# Mutating a nanobody against a Brevibacillus DUF2508 protein

The target was a DUF2508 family protein from Brevibacillus, or possibly one domain of it: MIPRALRKLEFAKRGEQMKDLAQTLALLSDQEITLIRKVETCEAYLTIIFAYTEQEGHNYHLVAIEEIMKAVCALQCAWLTDLYHIRLEKAFITNRLQHERGVEQ

Its site was a helical surface mixing hydrophobic side chains with charged ones.

The binder began as this 118-residue nanobody: EVQLVESGGRLVRTGGSLRLSCAASGSTSSIFIMGWFRQAPGKEREVVALINRRVGLTWHADFVKGRFTISRDNAKNTVYLQMNSLKPEDTAVYYCAAMTRSSYDDYWGQGTQVTVSS

Structure prediction before any mutation:
């Protein structure tokens, strides 16, 4: 016969693990929002540089313009890499939380 | 609303070459990024290469160091991954991914298996 105190300890430990996962998910969601804003900023500036180059690019060194756009794209891709990793980790944690909820419900 | 279908994965020998394809369909006009990821057994999924659709600029992970090249065919809404000098550590399921501009939602294909034998 399992003592009632040991069962209460097992519930408390499981509840604390679920709380830790929920806190981790909230932190990742904040990081996701920041990364989305950074990626969005890069896309906005690429749009402006592309449009300006169409209108005024003949007044400048076109290879230098291409290198500027490559630098912005490289930064955008680095932040996209982080964003995709955050989203994959969030999906893993979300599935764990939903599986544990489905078992209890 | 965006569907991605990969193809071209197969068994190849070390040092060999392979080209993967990913065709996008559905509401493709909002896609601003497409790319390739891979996941080996027991490892985390990792980014291999990305392409910005608007300007056509590309990014490649350091671990592929000029061995892999992402490219696009906008007329076919397709991106490619040319894989050269393949090594056993390149063995993985390769996933196509896309991101849309308005919601920054990501879309994934079902994956295509690449196996590199010694």
């Amino acid at each position: 016969m399992i003592p009632r105190a040991l069962r209460k300890l097992e519930f408390a430990k499981r509840g604390e693990q679920m709380k830790d996962l929920a806190q981790t998910l909230a932190l990742l969601s904040d990081q996701e929002i920041t990364l989305i804003r950074k990626v969005e900023t890069c896309e906005a500036y690429l749009t402006i540089i592309f449009a300006y180059t169409e209108q005024e690019g003949h007044n400048y060194h076109l290879v230098a313009i291409e290198e500027i756009m490559k630098a912005v794209c490289a930064l955008q891709c680095a932040w996209l890499t982080d964003l995709y990793h955050i989203r994959l980790e969030k999906a893993f944690i979300t599935n764990r939380l939903q599986h544990e909820r489905g078992v209890e419900q | 609303e965006v569907q991605l279908v990969e193809s071209g994965g197969r068994l190849v020998r070390t040092g060999g070459s392979l080209r993967l394809s990913c065709a996008a369909s559905g509401s493709t006009s909002s896609i601003f990024i497409m790319g390739w990821f891979r996941q080996a057994p027991g490892k985390e999924r990792e980014v291999v290469a990305l392409i910005n659709r608007r300007v056509g600029l590309t990014w490649h992970a350091d671990f592929v160091k000029g061995r892999f090249t992402i490219s696009r065919d906008n007329a076919k809404n397709t991106v490619y991954l040319q894989m050269n000098s393949l090594k056993p550590e390149d063995t993985a399921v390769y996933y196509c991914a896309a991101m849309t501009r308005s919601s920054y939602d990501d879309y994934w294909g079902q994956g295509t298996q690449v196996t590199v034998s010694s």

Structures and outcomes were computed rather than measured, with each change in binding reflecting how a structure prediction model scored that mutant's interface. Numbering is sequential along each chain, and all mutations are in the binder.

## Ile33Asn/Ala97Met/Asp106Ala

Ile33 in CDR1 touched target Leu80, and framework Ala97 grazed target Tyr84. Asp106 in CDR3 met that tyrosine and formed a salt bridge with target Arg87.

The mutant scored about level with the start, which remained the working design. Asn33 kept its contact, Met97 and Ala106 made no steady ones, and others appeared, including binder Arg54 against target Phe50. The salt bridge seemed dispensable.

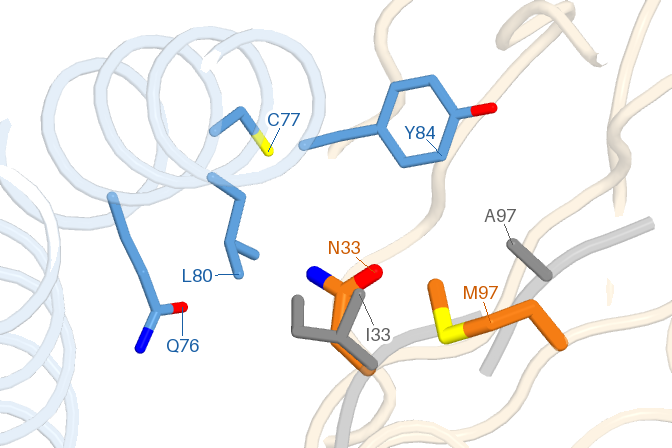
Ile33Asn/Ala97Met is shown near target Leu80 and Tyr84, with old side chains gray, new ones orange and target residues blue. Here and below, any dashes link polar atoms that lie close in one sampled model; the discussion ignores those that don't recur across predictions.

## Asn52Glu/Met99Ile/Tyr104Ile

Asn52 in CDR2 hydrogen-bonded to target Glu43 and Gln76. In CDR3, Met99 touched target Leu80, Leu83 and Tyr84, while Tyr104 covered target Ile36, Val39 and Glu40 and made a backbone hydrogen bond to target Arg87.

This mutant was inferior by the score and could not be placed reliably. Glu52 may have repelled target Glu43.

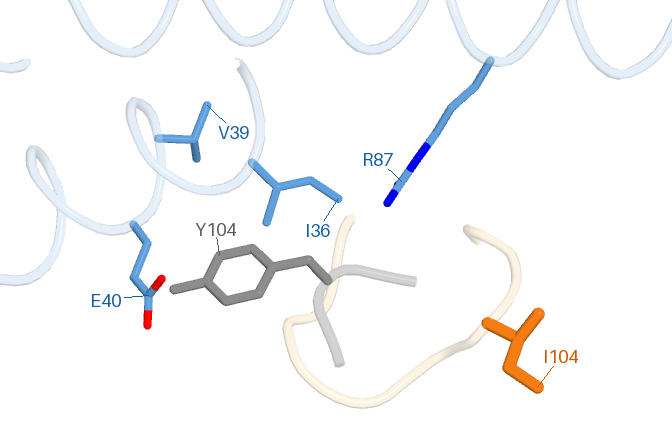
Tyr104Ile is overlaid on the working design's pose beside target Ile36, Val39 and Glu40.

## Phe32Tyr/Val55Thr/Met99Gly

Phe32 in CDR1 lay against target Val39 and Glu43, Val55 in CDR2 against target Phe50, and Met99 against the patch around target Leu80.

The score rated the combination inferior, and its pose was uncertain. Adding two hydroxyls and deleting a side chain plausibly eroded hydrophobic packing.

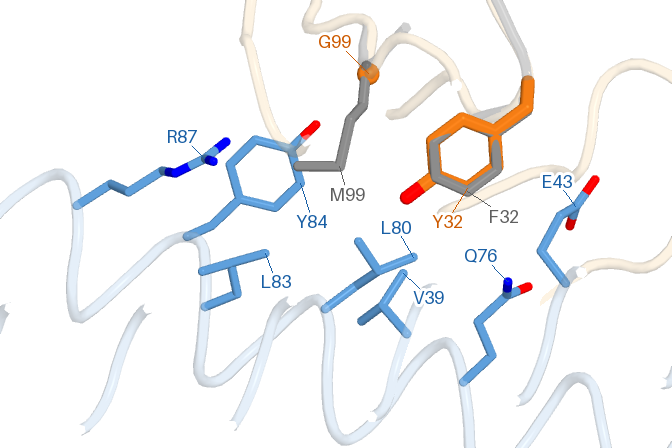
Phe32Tyr/Met99Gly is superimposed near target Val39, Glu43 and Leu80.

## Val55Leu/Trp59Tyr/Asp106Glu

Val55 touched target Phe50, Trp59 in CDR2 rested on target Cys77, and Asp106 paired with target Arg87.

Although each mutation preserved chemical class, the result was inferior by the score. No dependable structure emerged to explain why.

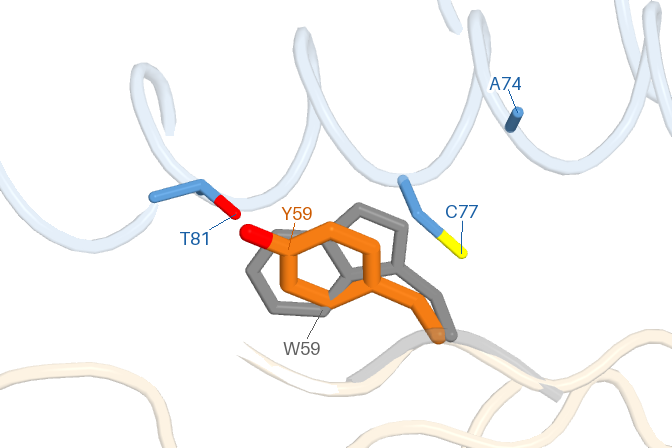
An overlay shows Trp59Tyr beside target Ala74, Cys77 and Thr81.

## Phe32Tyr/Met99Gly/Tyr104Asp

Phe32 and Tyr104 shared target Val39, while Met99 reached target Leu80, Leu83 and Tyr84.

The mutant proved inferior, with no trustworthy placement. Aspartate near target Glu40 could have been repelled, and glycine may have left a cavity.

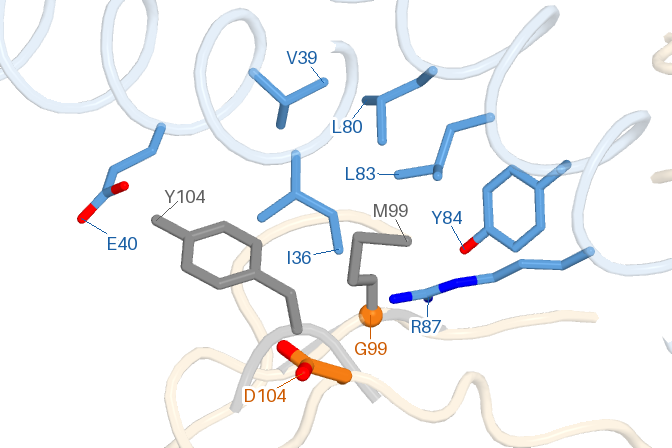
Met99Gly/Tyr104Asp is superimposed near target Glu40, Leu80 and Arg87.

## Ile33Ala/Leu57Ile/Thr100Val

Ile33 contacted target Leu80, and Leu57 in CDR2 lay on target Met69, Lys70 and Cys73. Thr100 in CDR3 had no consistent partner.

By the score this set was inferior, and its orientation was unresolved. Shortening residue 33 or moving the branch point of residue 57 might have loosened packing.

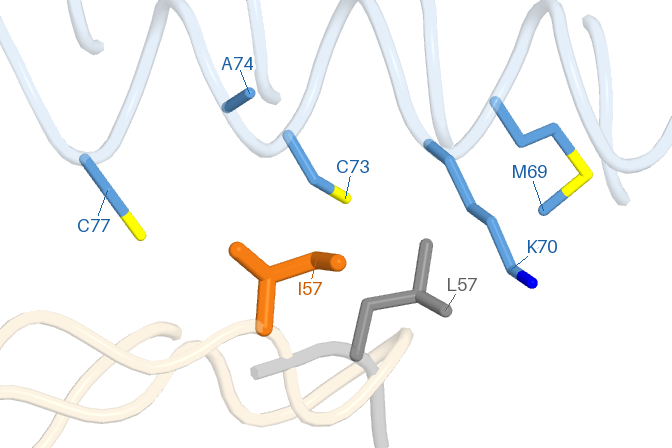
Leu57Ile appears beside target Met69, Lys70 and Cys73.

## Phe32Tyr/Ile33Leu/Leu57Ile

The CDR1 neighbors Phe32 and Ile33 spanned target Val39, Glu43 and Leu80, while Leu57 sat by target Cys73.

An inferior score followed, without a credible pose. Phe32Tyr and Leu57Ile had each appeared in inferior mutants, but neither had been isolated.

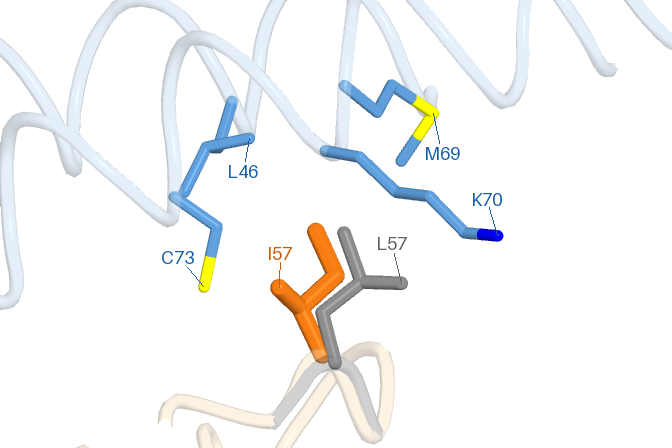
An overlay places Leu57Ile near target Leu46, Met69 and Cys73.

## Arg54Tyr/Ala97Phe/Asp106Phe

Arg54 in CDR2 formed a salt bridge with target Glu43 and a hydrogen bond with target Thr47. Ala97 and Asp106 bordered target Tyr84.

The three aromatics together were inferior by the score, leaving the geometry in doubt. Losing the positive charge opposite target Glu43 was one possible cause.

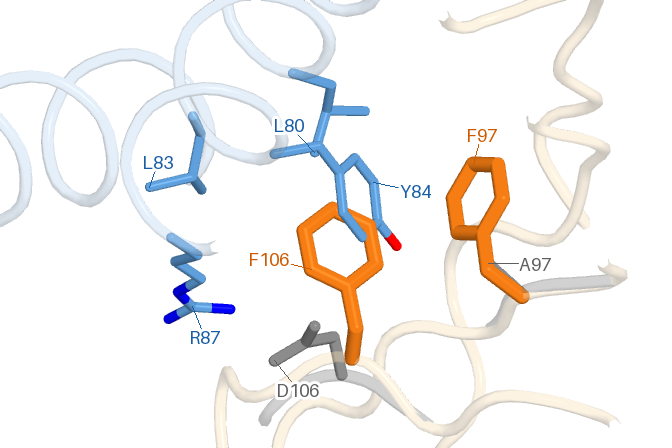
Ala97Phe/Asp106Phe is overlaid near target Tyr84 and Arg87.

## Phe32Tyr/Asn52Arg/Met99Arg

Phe32 and Asn52 both met target Glu43, and Met99 lay against target Leu80, Leu83 and Tyr84.

This mutant scored as inferior and lacked a convincing pose. Arginine may have been too long at 52 or too polar at 99.

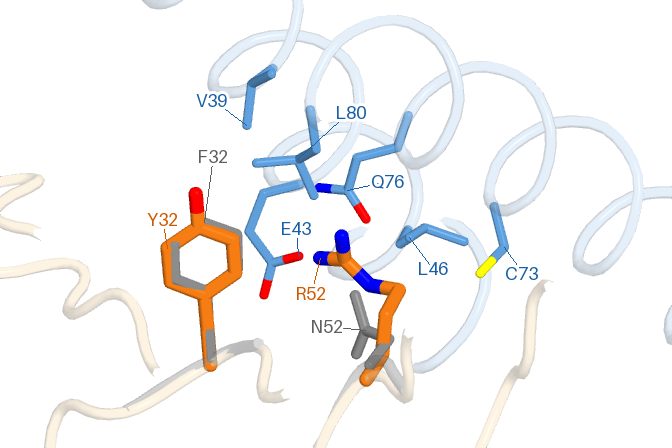
Phe32Tyr/Asn52Arg is superimposed beside target Glu43 and Gln76.

## Leu57Ile/Ser103Gly/Tyr104Gly

Leu57 touched target Met69, Lys70 and Cys73. In CDR3, Ser103 had no stable contact, whereas Tyr104 covered target Ile36, Val39 and Glu40.

The outcome was inferior, the placement unclear. Adjacent glycines removed a ring and probably made the loop more flexible.

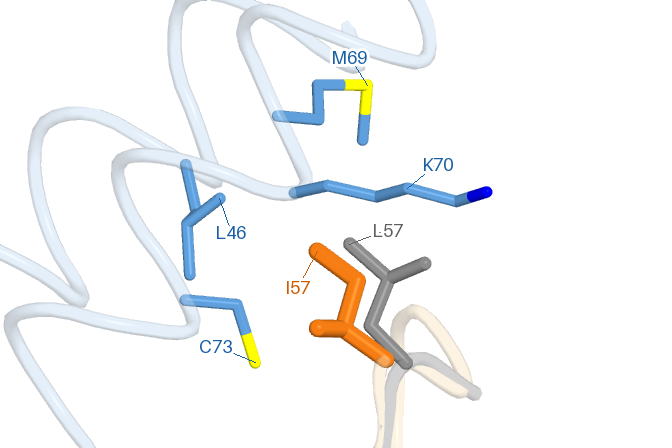
Leu57Ile is overlaid against target Met69, Lys70 and Cys73.

## Ile33Pro/Leu57Ile/Tyr104Phe

Ile33 met target Leu80, Leu57 sat beside target Cys73, and Tyr104 lay over target Ile36 and Val39.

The score marked this mutant inferior, and no reliable complex resulted. Proline, which restricts the backbone, might have distorted CDR1.

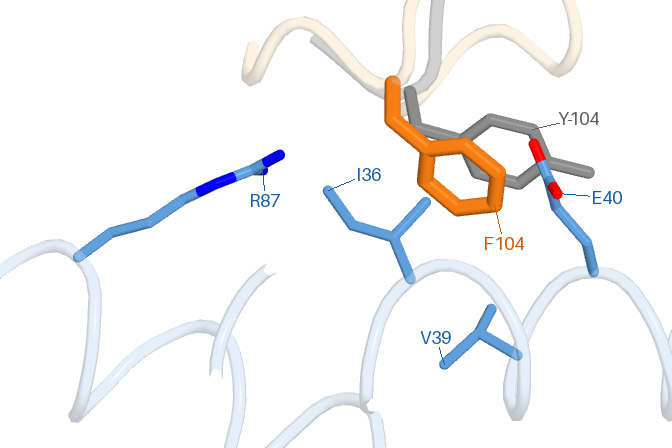
Tyr104Phe is shown with target Ile36, Val39, Glu40 and Arg87.

## Asn52His/Arg101Asn/Tyr104Phe

Asn52 hydrogen-bonded to target Glu43 and Gln76, Arg101 in CDR3 only brushed target Glu43, and Tyr104 covered target Ile36, Val39 and Glu40.

This mutant was superior by the score and became the working design. His52 kept the bond to target Gln76 and added packing against target Leu46 and Cys73. Asn101 remained peripheral, and Phe104 reproduced the tyrosine's contacts. Histidine, whose ring can both pack and hydrogen-bond, offered a plausible explanation, although the three mutations were not separated.

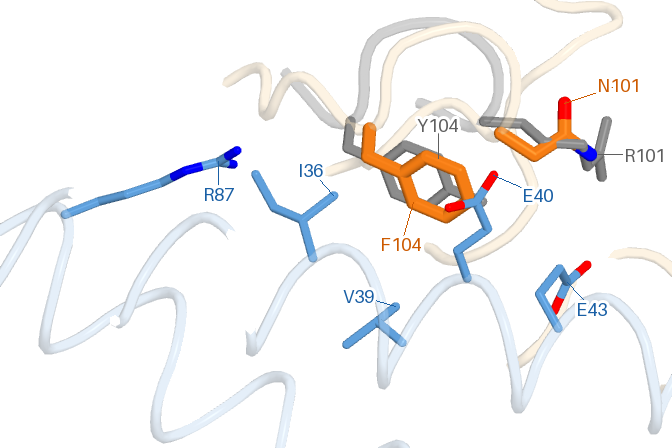
Arg101Asn/Tyr104Phe appears near target Ile36, Glu40 and Glu43.

## Arg53Trp/Val55Ala/Asn101Phe

Arg53 in CDR2 had no lasting contact, Val55 now touched target Phe50 and Met69, and Asn101 skimmed target Glu43.

Against the new working design, the score was far inferior and the pose indeterminate. Alanine may have surrendered packing, or the two large rings may have fitted poorly.

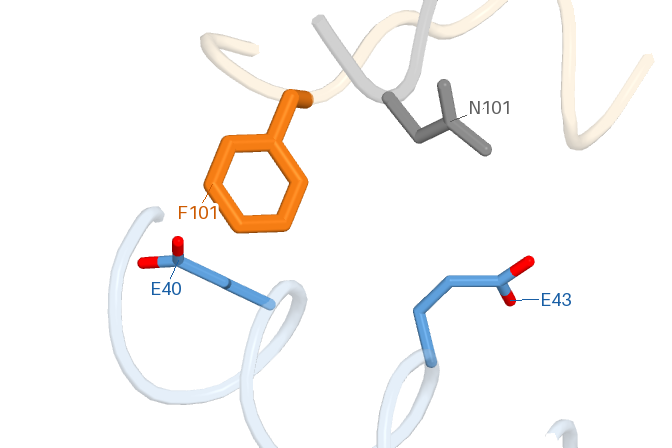
Asn101Phe is superimposed beside target Glu40 and Glu43.

## Ile33Leu/Asn101Gln/Asp106Pro

Ile33 rested on target Leu80, Asn101 scarcely reached target Glu43, and Asp106 engaged target Tyr84 and Arg87.

Far inferior by the score, this mutant had no dependable orientation. Proline could have bent CDR3 out of shape.

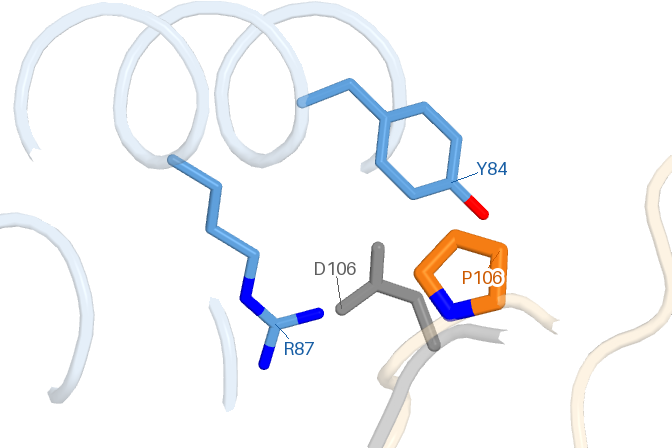
Asp106Pro is shown beside target Tyr84 and Arg87.

## Leu50Tyr/His52Val/Ala98Met

Leu50 in CDR2 touched target Cys77, and His52 met target Leu46, Cys73 and Gln76. Ala98 in CDR3 grazed target Tyr84.

The combination came out far inferior, with uncertain geometry. Valine's side chain cannot replace histidine's hydrogen bond, and tyrosine may have crowded target Cys77.

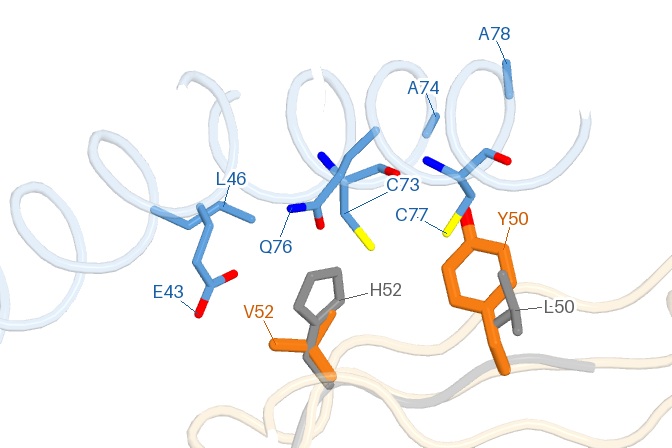
Leu50Tyr/His52Val is overlaid near target Cys73, Gln76 and Cys77.

## Phe32Leu/Leu50Phe/Phe104Tyr

Phe32 lay on target Val39 and Glu43, Leu50 on target Cys77, and Phe104 on target Ile36, Val39 and Glu40.

The score judged this mutant far inferior, and its placement was unreliable. Since tyrosine had previously made the same contacts at 104, suspicion fell more on the ring lost at 32 or added at 50.

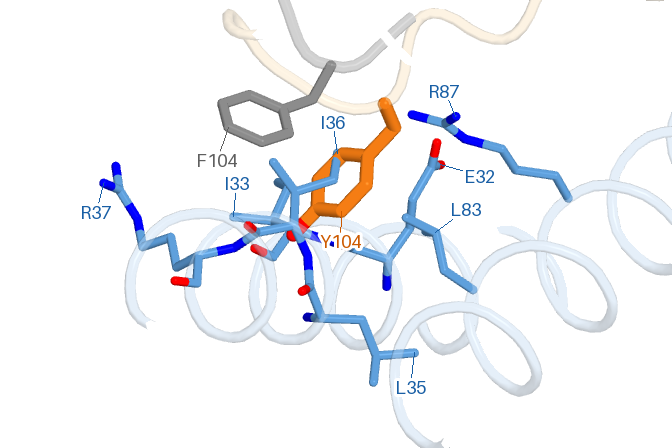
An overlay shows Phe104Tyr near target Ile36, Leu83 and Arg87.

## Leu57Phe/Phe104Tyr/Asp106Trp

Leu57 touched target Met69 and Cys73, and Phe104 covered target Ile36, Val39 and Glu40. Asp106 lay against target Tyr84 and paired with target Arg87.

Far superior by the score, this mutant became the working design. Phe57 extended across target Lys70, Cys73, Ala74 and Cys77, and Tyr104 retained the existing contacts. Trp106 gave up the salt bridge and only brushed target Leu80 and Tyr84.

Elsewhere, binder Arg45 gained a backbone hydrogen bond to target Tyr84, Arg54 a salt bridge with target Glu43, and Val55 contact with target Leu46, while Met99 lost target Tyr84. A broad ring along the helix may have helped reseat the binder, but the gain belonged to the whole set.

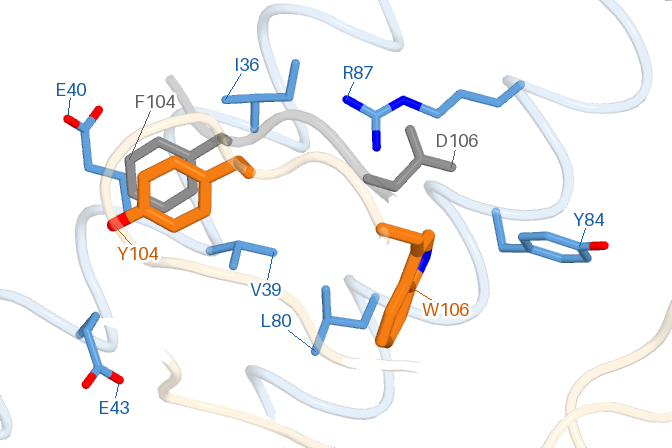
Phe104Tyr/Asp106Trp appears with target Ile36, Leu80, Tyr84 and Arg87.

## Phe32Tyr/Ile33Ala/Val55Ala

Phe32 contacted target Val39, Glu43 and Gln76, and Ile33 met target Leu80. Val55 nestled among target Leu46, Phe50, Met69 and Cys73.

The result was far inferior by the score, with no well-defined pose. The two alanines probably left hydrophobic surfaces uncovered, though the added hydroxyl could also have mattered.

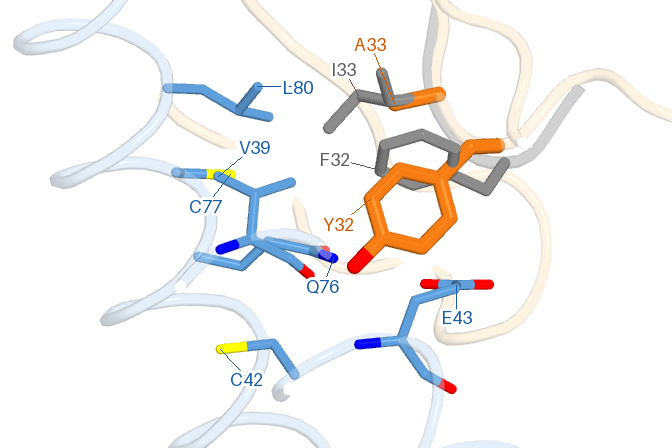
Phe32Tyr/Ile33Ala is superimposed near target Val39, Gln76 and Leu80.

## Arg54Met/Val55Phe/Tyr104Ile

Arg54 engaged target Glu43, Thr47 and Phe50, Val55 occupied the patch around target Leu46, and Tyr104 covered target Ile36, Val39 and Glu40.

This mutant scored as far inferior. Met54 made no steady contact, Phe55 touched target Leu46, Phe50 and Met69, and Ile104 kept the tyrosine's partners. Binder His52 lost target Leu46, and Phe57 shifted from target Ala74 and Cys77 to target Glu66 and Met69. Losing arginine's polar bonds likely hurt, and the bulkier residue 55 may have displaced CDR2.

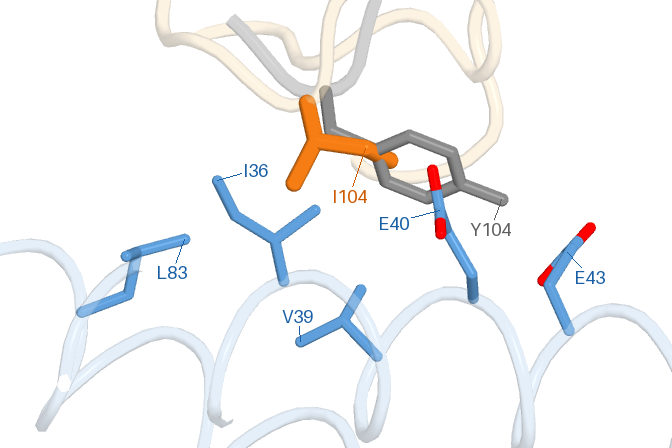
Tyr104Ile is shown against target Ile36, Val39 and Glu40.

## The resulting design and the target's preferences

The best design carried Asn52His/Leu57Phe/Arg101Asn/Asp106Trp, with position 104 restored to tyrosine: EVQLVESGGRLVRTGGSLRLSCAASGSTSSIFIMGWFRQAPGKEREVVALIHRRVGFTWHADFVKGRFTISRDNAKNTVYLQMNSLKPEDTAVYYCAAMTNSSYDWYWGQGTQVTVSS

It was far superior to the start by the score, and its predicted interface was moderately confident.

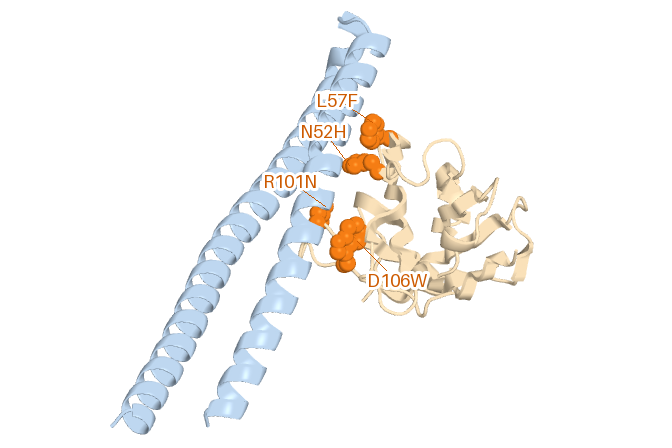
The whole complex shows the target in pale blue and the binder in pale orange, with side chains that differ from the start as orange spheres.

The predictions favored a closely fitted CDR2. It had histidine at 52, hydrogen-bonding to target Glu43 while packing against target Leu46 and Cys73, and arginine at 54 for target Glu43 and Thr47. Compact valine at 55 suited the patch around target Phe50, while Leu50 and the aromatic Phe57 and Trp59 surrounded target Cys77.

They also favored keeping hydrophobic Phe32 and Tyr104 over target Val39, Ile33 and Met99 on target Leu80, and framework Phe37, Val47 and Trp108 around target Tyr84. An acid at 106 was unnecessary in the best design, where binder Asp105 paired with target Arg87.

The predictions disfavored combinations that introduced glycine or proline at contact positions, put a ring at 50 or isoleucine at 57, or replaced binder Phe32, Arg54, Val55 or Met99. Because mutations always came in threes, each of these preferences remained an inference.